The binder covered a largely hydrophobic surface of an Ldh family oxidoreductase from Pseudomonadota. Its N-terminal strand lay between two target strands, pairing with both, while its two helices rested against the face of the resulting sheet.

The target sequence was: MKTPLLKKQIIKIFQKYGLSKDHALISANALINAELVGAYGHGLSRLKMYCDRISKKVINSKPKIKIKKISPSISHIDANNSIGFVAADLGIKTAIKHAQKTGIGMVAVKNSGHYGLSGYYAEQAVKKNLITMIFTNAPPAVAPHGALKSLFGTNPICFGTPTGSKIPLFY

The starting minibinder was: NNFMLIFALLKANGKDRKESLKEALEQVKEREESMLEFFSDDEEERELIEETFKKIQSVFKDLLKDD

Predicted complex (target, then binder):
């Protein structure tokens, strides 16, 4: 099945379970990215899990997400139990926006869920010539291509830099 | 309930990477309390956040040594 057709199907499935079109698009992009980079345990195989959690009301399909700007460099986001892809997308975009204004962005997100690969969000900052770190209490995806996480164990720490620099071995 | 702490730092033109990392470490230290207050409803979550900030500071300190 071609990727554009598959994406349309995933969007329709998420909308059937109650996500808005925008939230379904964000979520489909994340699942498809995981497939394309070979992280199949966080791609399409997870679609049923997310739909089941929406049906059980563990994921809020119509979240009232609150963003509070604490300072020019800091925001807090209450994701209101949204699907984790939406919370992570908003979190990284908000952090990038702060960093572009002041040199640093710090964003705290609560009431989120599983969001697949941290690298997917970190790359968005790295492409904009930003150094990034993402920490979460959710178990991270193991990257099948190696690198970003293997030195930090199972704790979900993702580090990205615009240049290929050595990552410290301490953790 | 899951949480995320997300950091993004501009690699400013005219500054080296080491200066950017020093500024980030300073802001991490200054902002820890506001982040803890955001999560203050759950003592277990606060402890996890405190440990996370220690790891963040350790990462920045190690990067400063390597560069």
């Amino acid at each position: 099945m071609k990727t554009p057709l598959l994406k349309k199907q995933i969007i329709k499935i998420f909308q059937k379970y109650g996500l808005s079109k925008d939230h379904a698009l964000i979520s489909a992009n994340a699942l498809i990215n995981a497939e394309l980079v070979g992280a199949y345990g966080h791609g399409l195989s997870r679609l049923k899990m997310y739909c089941d959690r929406i049906s059980k009301k563990v994921i809020n399909s119509k979240p009232k997400i609150k963003i509070k700007k604490i300072s020019p460099s800091i925001s807090h986001i209450d994701a209101n139990n949204s699907i984790g892809f939406v919370a992570a997308d908003l979190g990284i975009k908000t952090a990038i926006k702060h960093a572009q204004k002041t040199g640093i962005g710090m964003v705290a997100v609560k009431n989120s869920g599983h969001y697949g690969l941290s690298g997917y969000y970190a790359e968005q900052a790295v492409k904009k010539n930003l150094i990034t770190m993402i920490f979460t209490n959710a178990p991270p995806a193991v990257a099948p291509h190696g690198a970003l996480k293997s030195l930090f164990g199972t704790n979900p720490i993702c580090f990205g830099t615009p240049t290929g620099s050595k990552i410290p071995l301490f953790y | 309930n899951n949480f995320m702490l997300i950091f993004a730092l501009l690699k400013a033109n005219g500054k080296d990477r080491k200066e950017s990392l020093k500024e980030a470490l300073e802001q991490v230290k200054e902002r820890e309390e506001s982040m803890l207050e955001f999560f203050s409803d759950d003592e277990e979550e606060r402890e996890l956040i405190e440990e996370t900030f220690k790891k963040i500071q350790s990462v920045f300190k190690d990067l400063l040594k390597d560069d």

All structures and outcomes here came from computational prediction, and none was confirmed by experiment. Each candidate was compared with the parent sequence, the best design up to that point. Below, residues numbered 70 or higher are the target's, and the rest are the binder's.

With p.Leu5Phe + p.Ala8Met + p.Gln27Lys, the binder was predicted to bind about as well as before. Its strand slid by one residue: position 5 left Phe135 for Val109 and Tyr115, and position 8 left Ala95 for Met106 and Met133. Lys27 only grazed Ile104, where glutamine had packed. The starting design remained the parent.

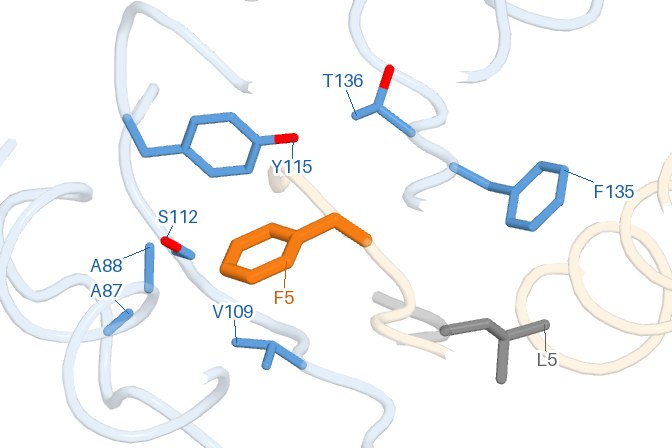
The p.Leu5Phe swap near Val109, Tyr115 and Phe135, with the old binder laid onto the new pose, the old side chain gray, the new one orange and target residues blue. In every panel, a dashed line is a polar contact in that particular model; the text follows the consensus of the predictions, so the two can differ.

When p.Leu5Ala + p.Thr52Val + p.Phe60Tyr were made, predicted binding was poorer. Ala5 kept the strand's hydrogen bonding to Phe135 but lost leucine's packing there and on Ala108. Tyr60 gave up Met133, while Val52 stayed on Phe135. Thinner hydrophobic cover of the sheet was a plausible cause.

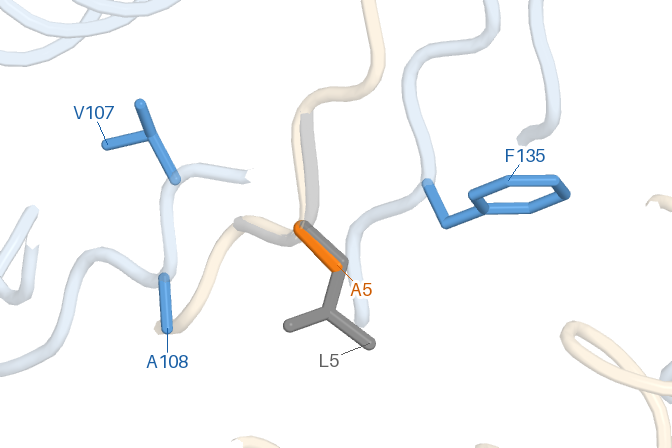
The p.Leu5Ala swap beside Val107, Ala108 and Phe135.

Under p.Phe3His + p.Met4Phe + p.Thr52Ser, modelled recognition of the target improved, and this became the parent sequence. The strand slid by one residue. His3 settled against the Asn111–His114 loop, Phe4 took over position 3's contacts with Thr136 and Asn137, and Leu5 replaced Met4 on Val109. Ser52 stayed on Phe135 and added a hydrogen bond to Asn155. The new register put Phe7 and Leu9 against the target helix bearing Ile92, though no single swap could be credited.

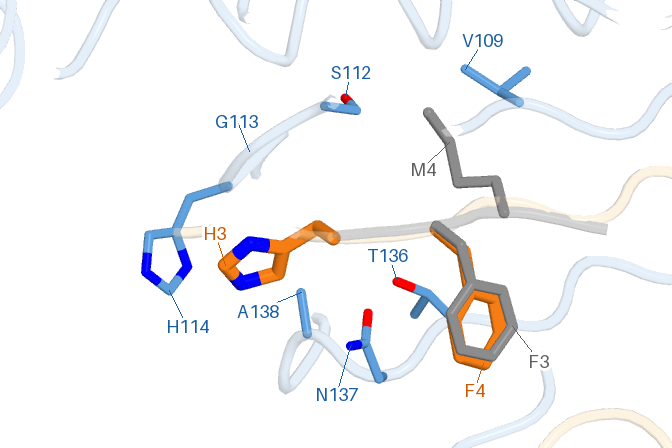
The p.Met4Phe and p.Phe3His swaps near Ser112, His114, Thr136 and Asn137.

For p.Asn2Lys + p.Phe7Met + p.Ala8Leu, the prediction was much weaker binding. Lys2 preserved the backbone bond to Asn137. Met7 occupied phenylalanine's pocket among Ala88, Gly91, Ile92 and Ile134 but no longer packed on Val107 or Val109. Leu8 added Ile104 to alanine's partners, Met106 and Met133, while Arg31 lost Ile104, hinting at crowding beneath the binder's first helix.

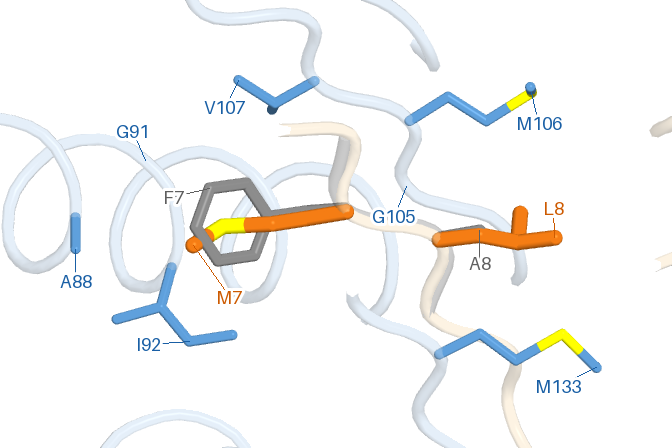
The p.Phe7Met and p.Ala8Leu swaps near Ile92, Met106, Val107 and Met133.

The next candidate carried p.Phe7Met + p.Asp66Lys + p.Asp67Ala, and its computed affinity worsened. Met7 again lost the packing on both valines. The tail positions had no lasting target contact before or after, although the swaps there made the binder considerably less negative, so the pocket was not the only suspect.

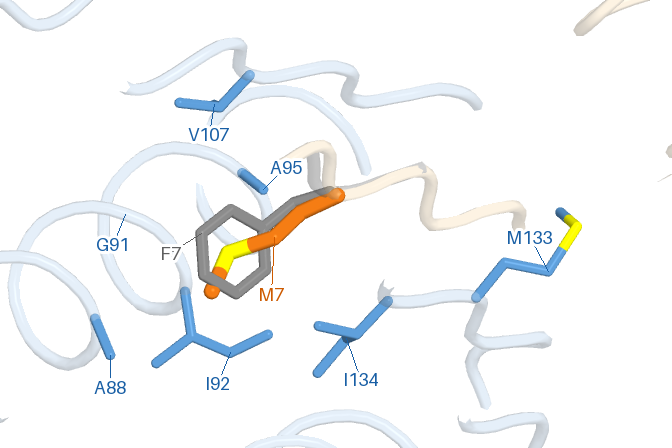
The p.Phe7Met swap among Ala88, Ile92, Val107 and Ile134.

What p.Phe4Met + p.Phe7Gly + p.Phe38Trp did was sharply reduce predicted binding, leaving no reliable model of the complex. Phe4 had lain on Thr136 and Asn137, Phe7 in the Ile92 pocket, and Phe38, from the first helix, across His76, Ala108 and Lys110. Glycine would be expected to empty that pocket and loosen the strand.

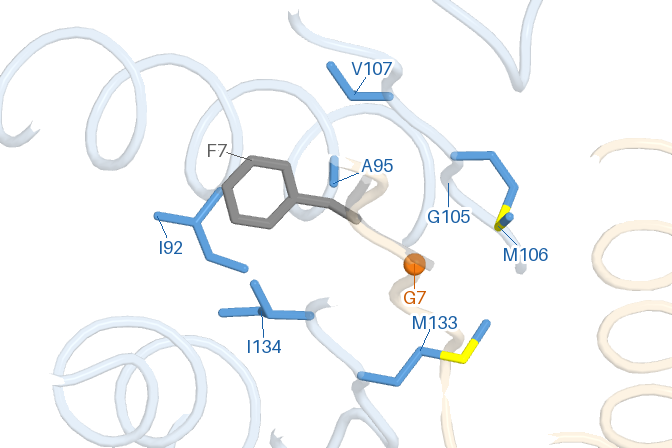
The p.Phe7Gly swap near Ile92, Val107 and Ile134.

With p.Phe7Met + p.Gln27Met + p.Val59Ile, the binder was modelled as binding far worse. Met7 behaved as before. Met27 packed on Ile104 and Met106, where glutamine had made little contact, and Ile59 reached beyond Phe152 to Ile157 and Tyr171. Ile6 and Ala8 lost some packing, but the contacts did not explain so large a drop.

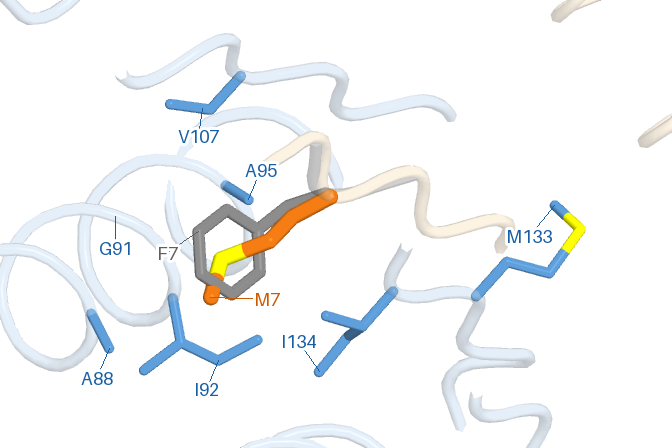
The p.Phe7Met swap beside Gly91, Ile92 and Val107.

When p.Ala8Leu + p.Arg31Asn + p.Ser58Lys were introduced, binding was expected to be poorer. Leu8 again reached Ile104. Arg31 had hydrogen-bonded to Ser73 and laid its long side chain over Ile74, Ile104 and Met106; the shorter asparagine kept only Ile74. Position 58 stayed clear of the target.

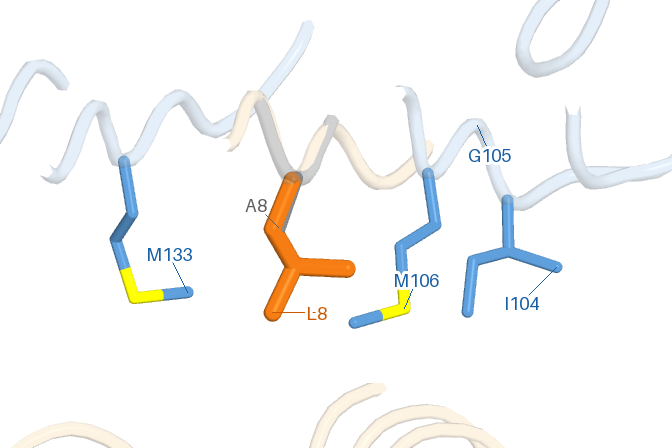
The p.Ala8Leu swap near Ile104, Met106 and Met133.

Under p.Ala8Pro + p.Leu9His + p.Leu21Ile, predicted recognition deteriorated severely. The pose moved, and positions 8 and 9 lost their backbone bonds to Met133 and Gly105. Proline lacks the amide hydrogen needed for strand pairing, and histidine probably suited the greasy site around Ile92, Ile96 and Leu130 poorly. Neither residue at position 21 held a steady target contact.

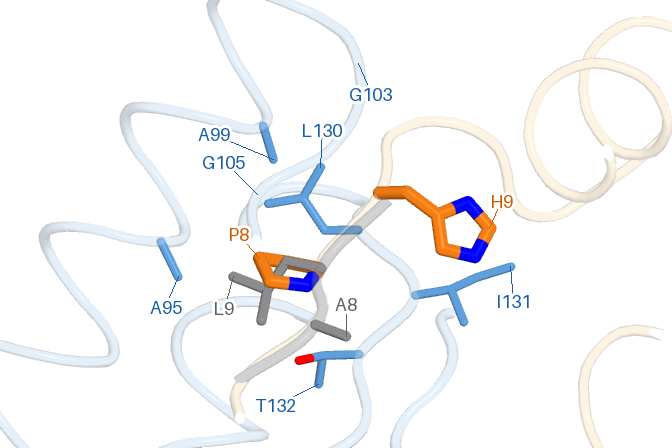
The p.Leu9His and p.Ala8Pro swaps near Ala95, Gly105, Leu130 and Ile131.

For p.Leu9Trp + p.Phe38Lys + p.Leu63Ala, the prediction was weaker binding. Trp9, perhaps too bulky for leucine's site, paired with Ile131 instead of Gly105, as position 9 had in the starting register. Lys38 abandoned the patch around Ala108 for Ile70, and Ala63 lost Phe159.

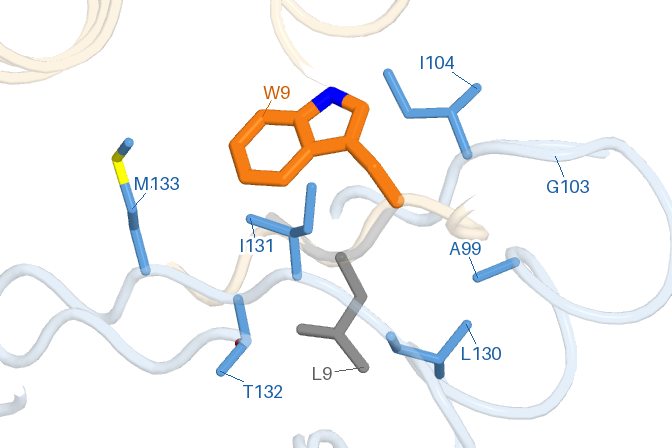
The p.Leu9Trp swap near Ile104, Ile131 and Met133.

Another candidate carried p.Asn1Arg + p.Phe4Met + p.Ala8Gly, and its computed affinity fell steeply. Position 1 remained peripheral. Met4 kept the backbone bonds but traded packing on Thr136 for Phe135. Gly8 still paired with Met133, yet lost alanine's packing there and on Met106, suggesting that even a methyl group was useful.

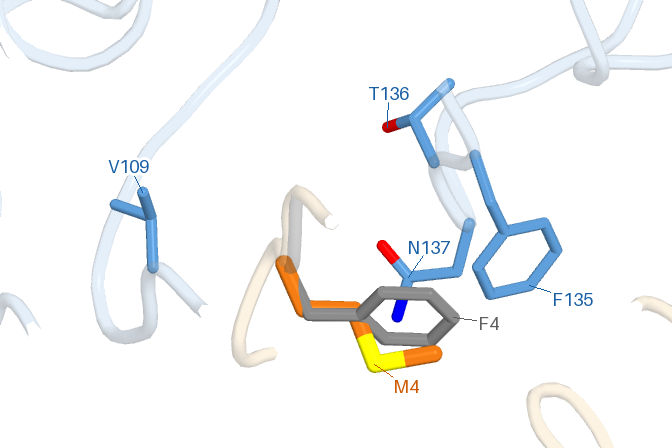
The p.Phe4Met swap beside Phe135, Thr136 and Asn137.

The effect of p.Phe4Ser + p.Ala8Tyr + p.Lys55Ile was a large reduction in predicted binding. Ser4 retained the backbone bonds without the ring's packing. Tyr8 reached Phe135 instead of packing on Met133. Ile55 gained hydrophobic neighbours but could not reproduce lysine's hydrogen bond to the Phe152 backbone.

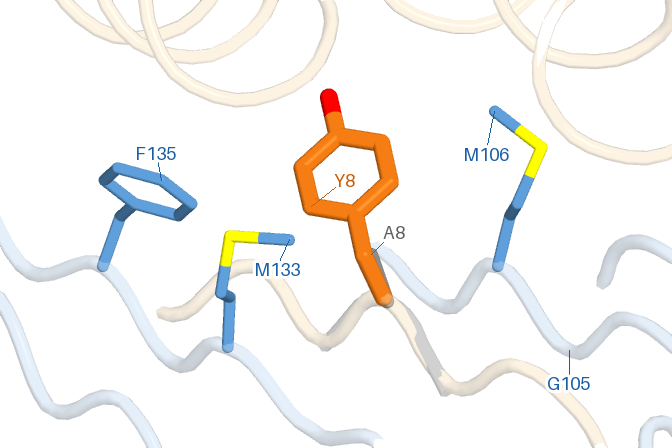
The p.Ala8Tyr swap near Met106, Met133 and Phe135.

With p.Leu9Glu + p.Leu10Ala + p.Phe38Val, the binder was predicted to bind far worse, and no pose could be trusted. Glu9 would have put a charge into leucine's hydrophobic site, while the other swaps shrank side chains that had covered Ile104 and the Ala108 patch.

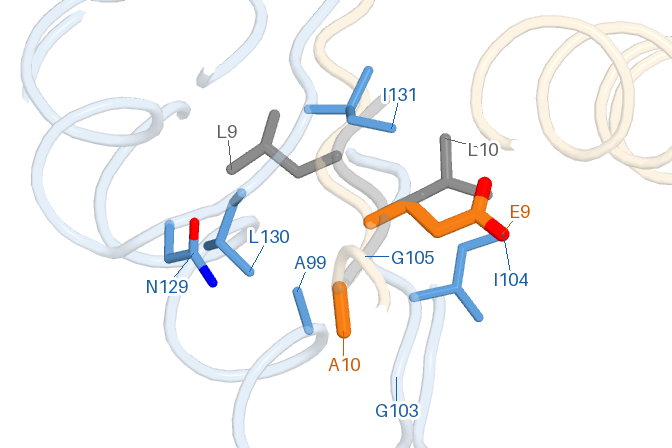
The p.Leu9Glu and p.Leu10Ala swaps near Ile104, Leu130 and Ile131.

When p.Asn1Gly + p.Phe4Ile + p.Ser52Thr were made, modelled binding was poorer. Gly1 lost asparagine's already faint contacts. Ile4 held Asn137 but stopped packing on Thr136, and Thr52 stayed on Phe135 without serine's hydrogen bond to Asn155. Either of these last losses could have mattered.

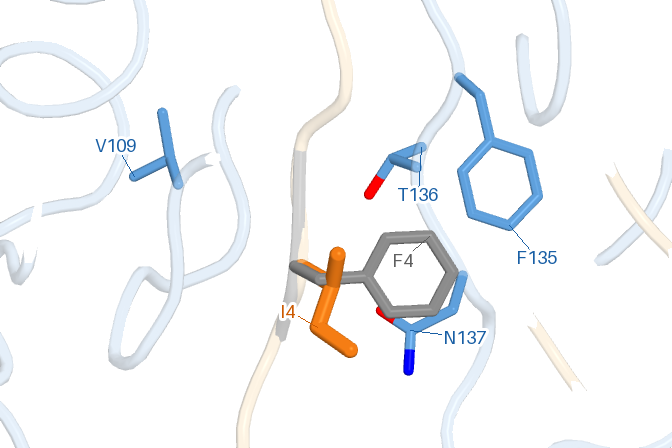
The p.Phe4Ile swap beside Thr136 and Asn137.

Under p.Asn2Lys + p.Phe7Met + p.Leu10Ile, predicted recognition improved, and this became the parent sequence. Lys2 and Met7 sat as they had previously, and Ile10 kept leucine's packing on Ile104 and pairing with Ile131. Leu21 newly reached Phe159, but the contacts offered little explanation. Isoleucine's preference for strands may have helped. The earlier candidate with Lys2 and Met7 differed only in carrying Leu8 and Leu10, so those positions mattered, and methionine itself was evidently tolerable.

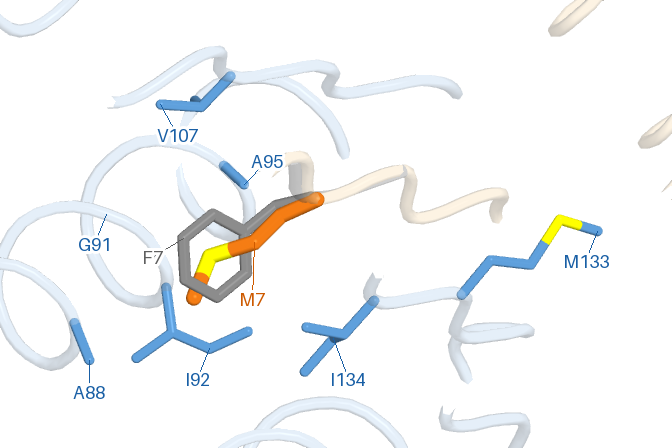
The p.Phe7Met swap near Ala88, Gly91, Ile92 and Ile134.

For p.Arg17Phe + p.Met35Asn + p.Phe38Trp, the prediction was much weaker binding. Phe17 gained packing on Phe159 and Ile167, where arginine had been marginal. However, the polar Asn35 only brushed the Met106–Ala108 surface that methionine had covered, and Trp38 lost Ile77, Asp78 and the backbone bond to Lys110. The first helix probably sat less snugly.

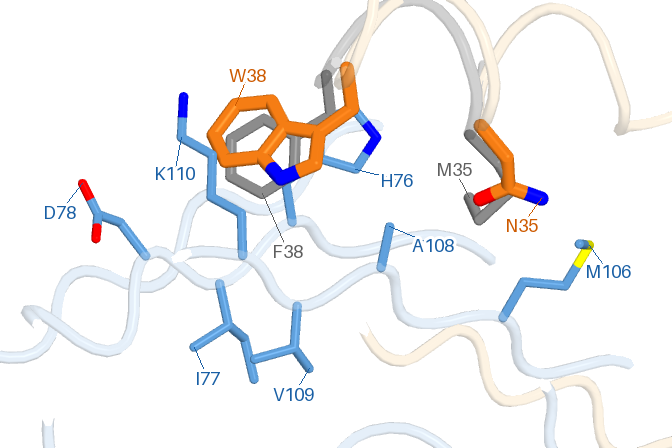
The p.Phe38Trp and p.Met35Asn swaps near His76, Met106, Ala108 and Lys110.

The best design overall therefore carried p.Asn2Lys + p.Phe3His + p.Met4Phe + p.Phe7Met + p.Leu10Ile + p.Thr52Ser. It was predicted to bind far better than the start, with a confidently modelled interface.

Its sequence was: NKHFLIMALIKANGKDRKESLKEALEQVKEREESMLEFFSDDEEERELIEESFKKIQSVFKDLLKDD

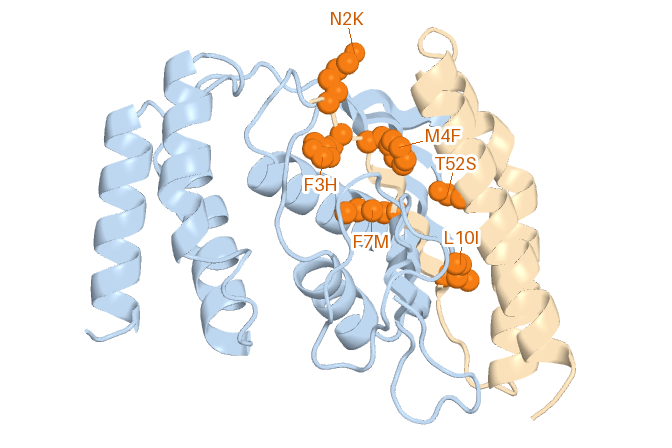
The whole final complex, with the target pale blue, the binder pale orange and side chains that differ from the start shown as orange spheres.

Although swaps always came in groups, the predictions favored a consistent arrangement: a binder strand paired with Gly103–Val109 on one side and Asn129–Phe135 on the other. Leu5, methionine or phenylalanine at position 7, and Leu9 filled the hydrophobic sites along the target helix. On the opposite face, the preference was for a small alanine at position 8, between aliphatic residues at 6 and 10. His3 and Phe4 covered the loops around His114 and Asn137. From the helices, the predictions favored the long Arg31, hydrophobic Met35 and aromatic Phe38 over the sheet, with Ser52 near Phe135 and Lys55 bonding to the Phe152 backbone. They argued against glycine or proline within the strand, polar or oversized residues at position 9, bulk at position 8 in this register, and replacing Phe4 or Phe38. Extra hydrophobic contacts elsewhere did not rescue candidates that disturbed this core.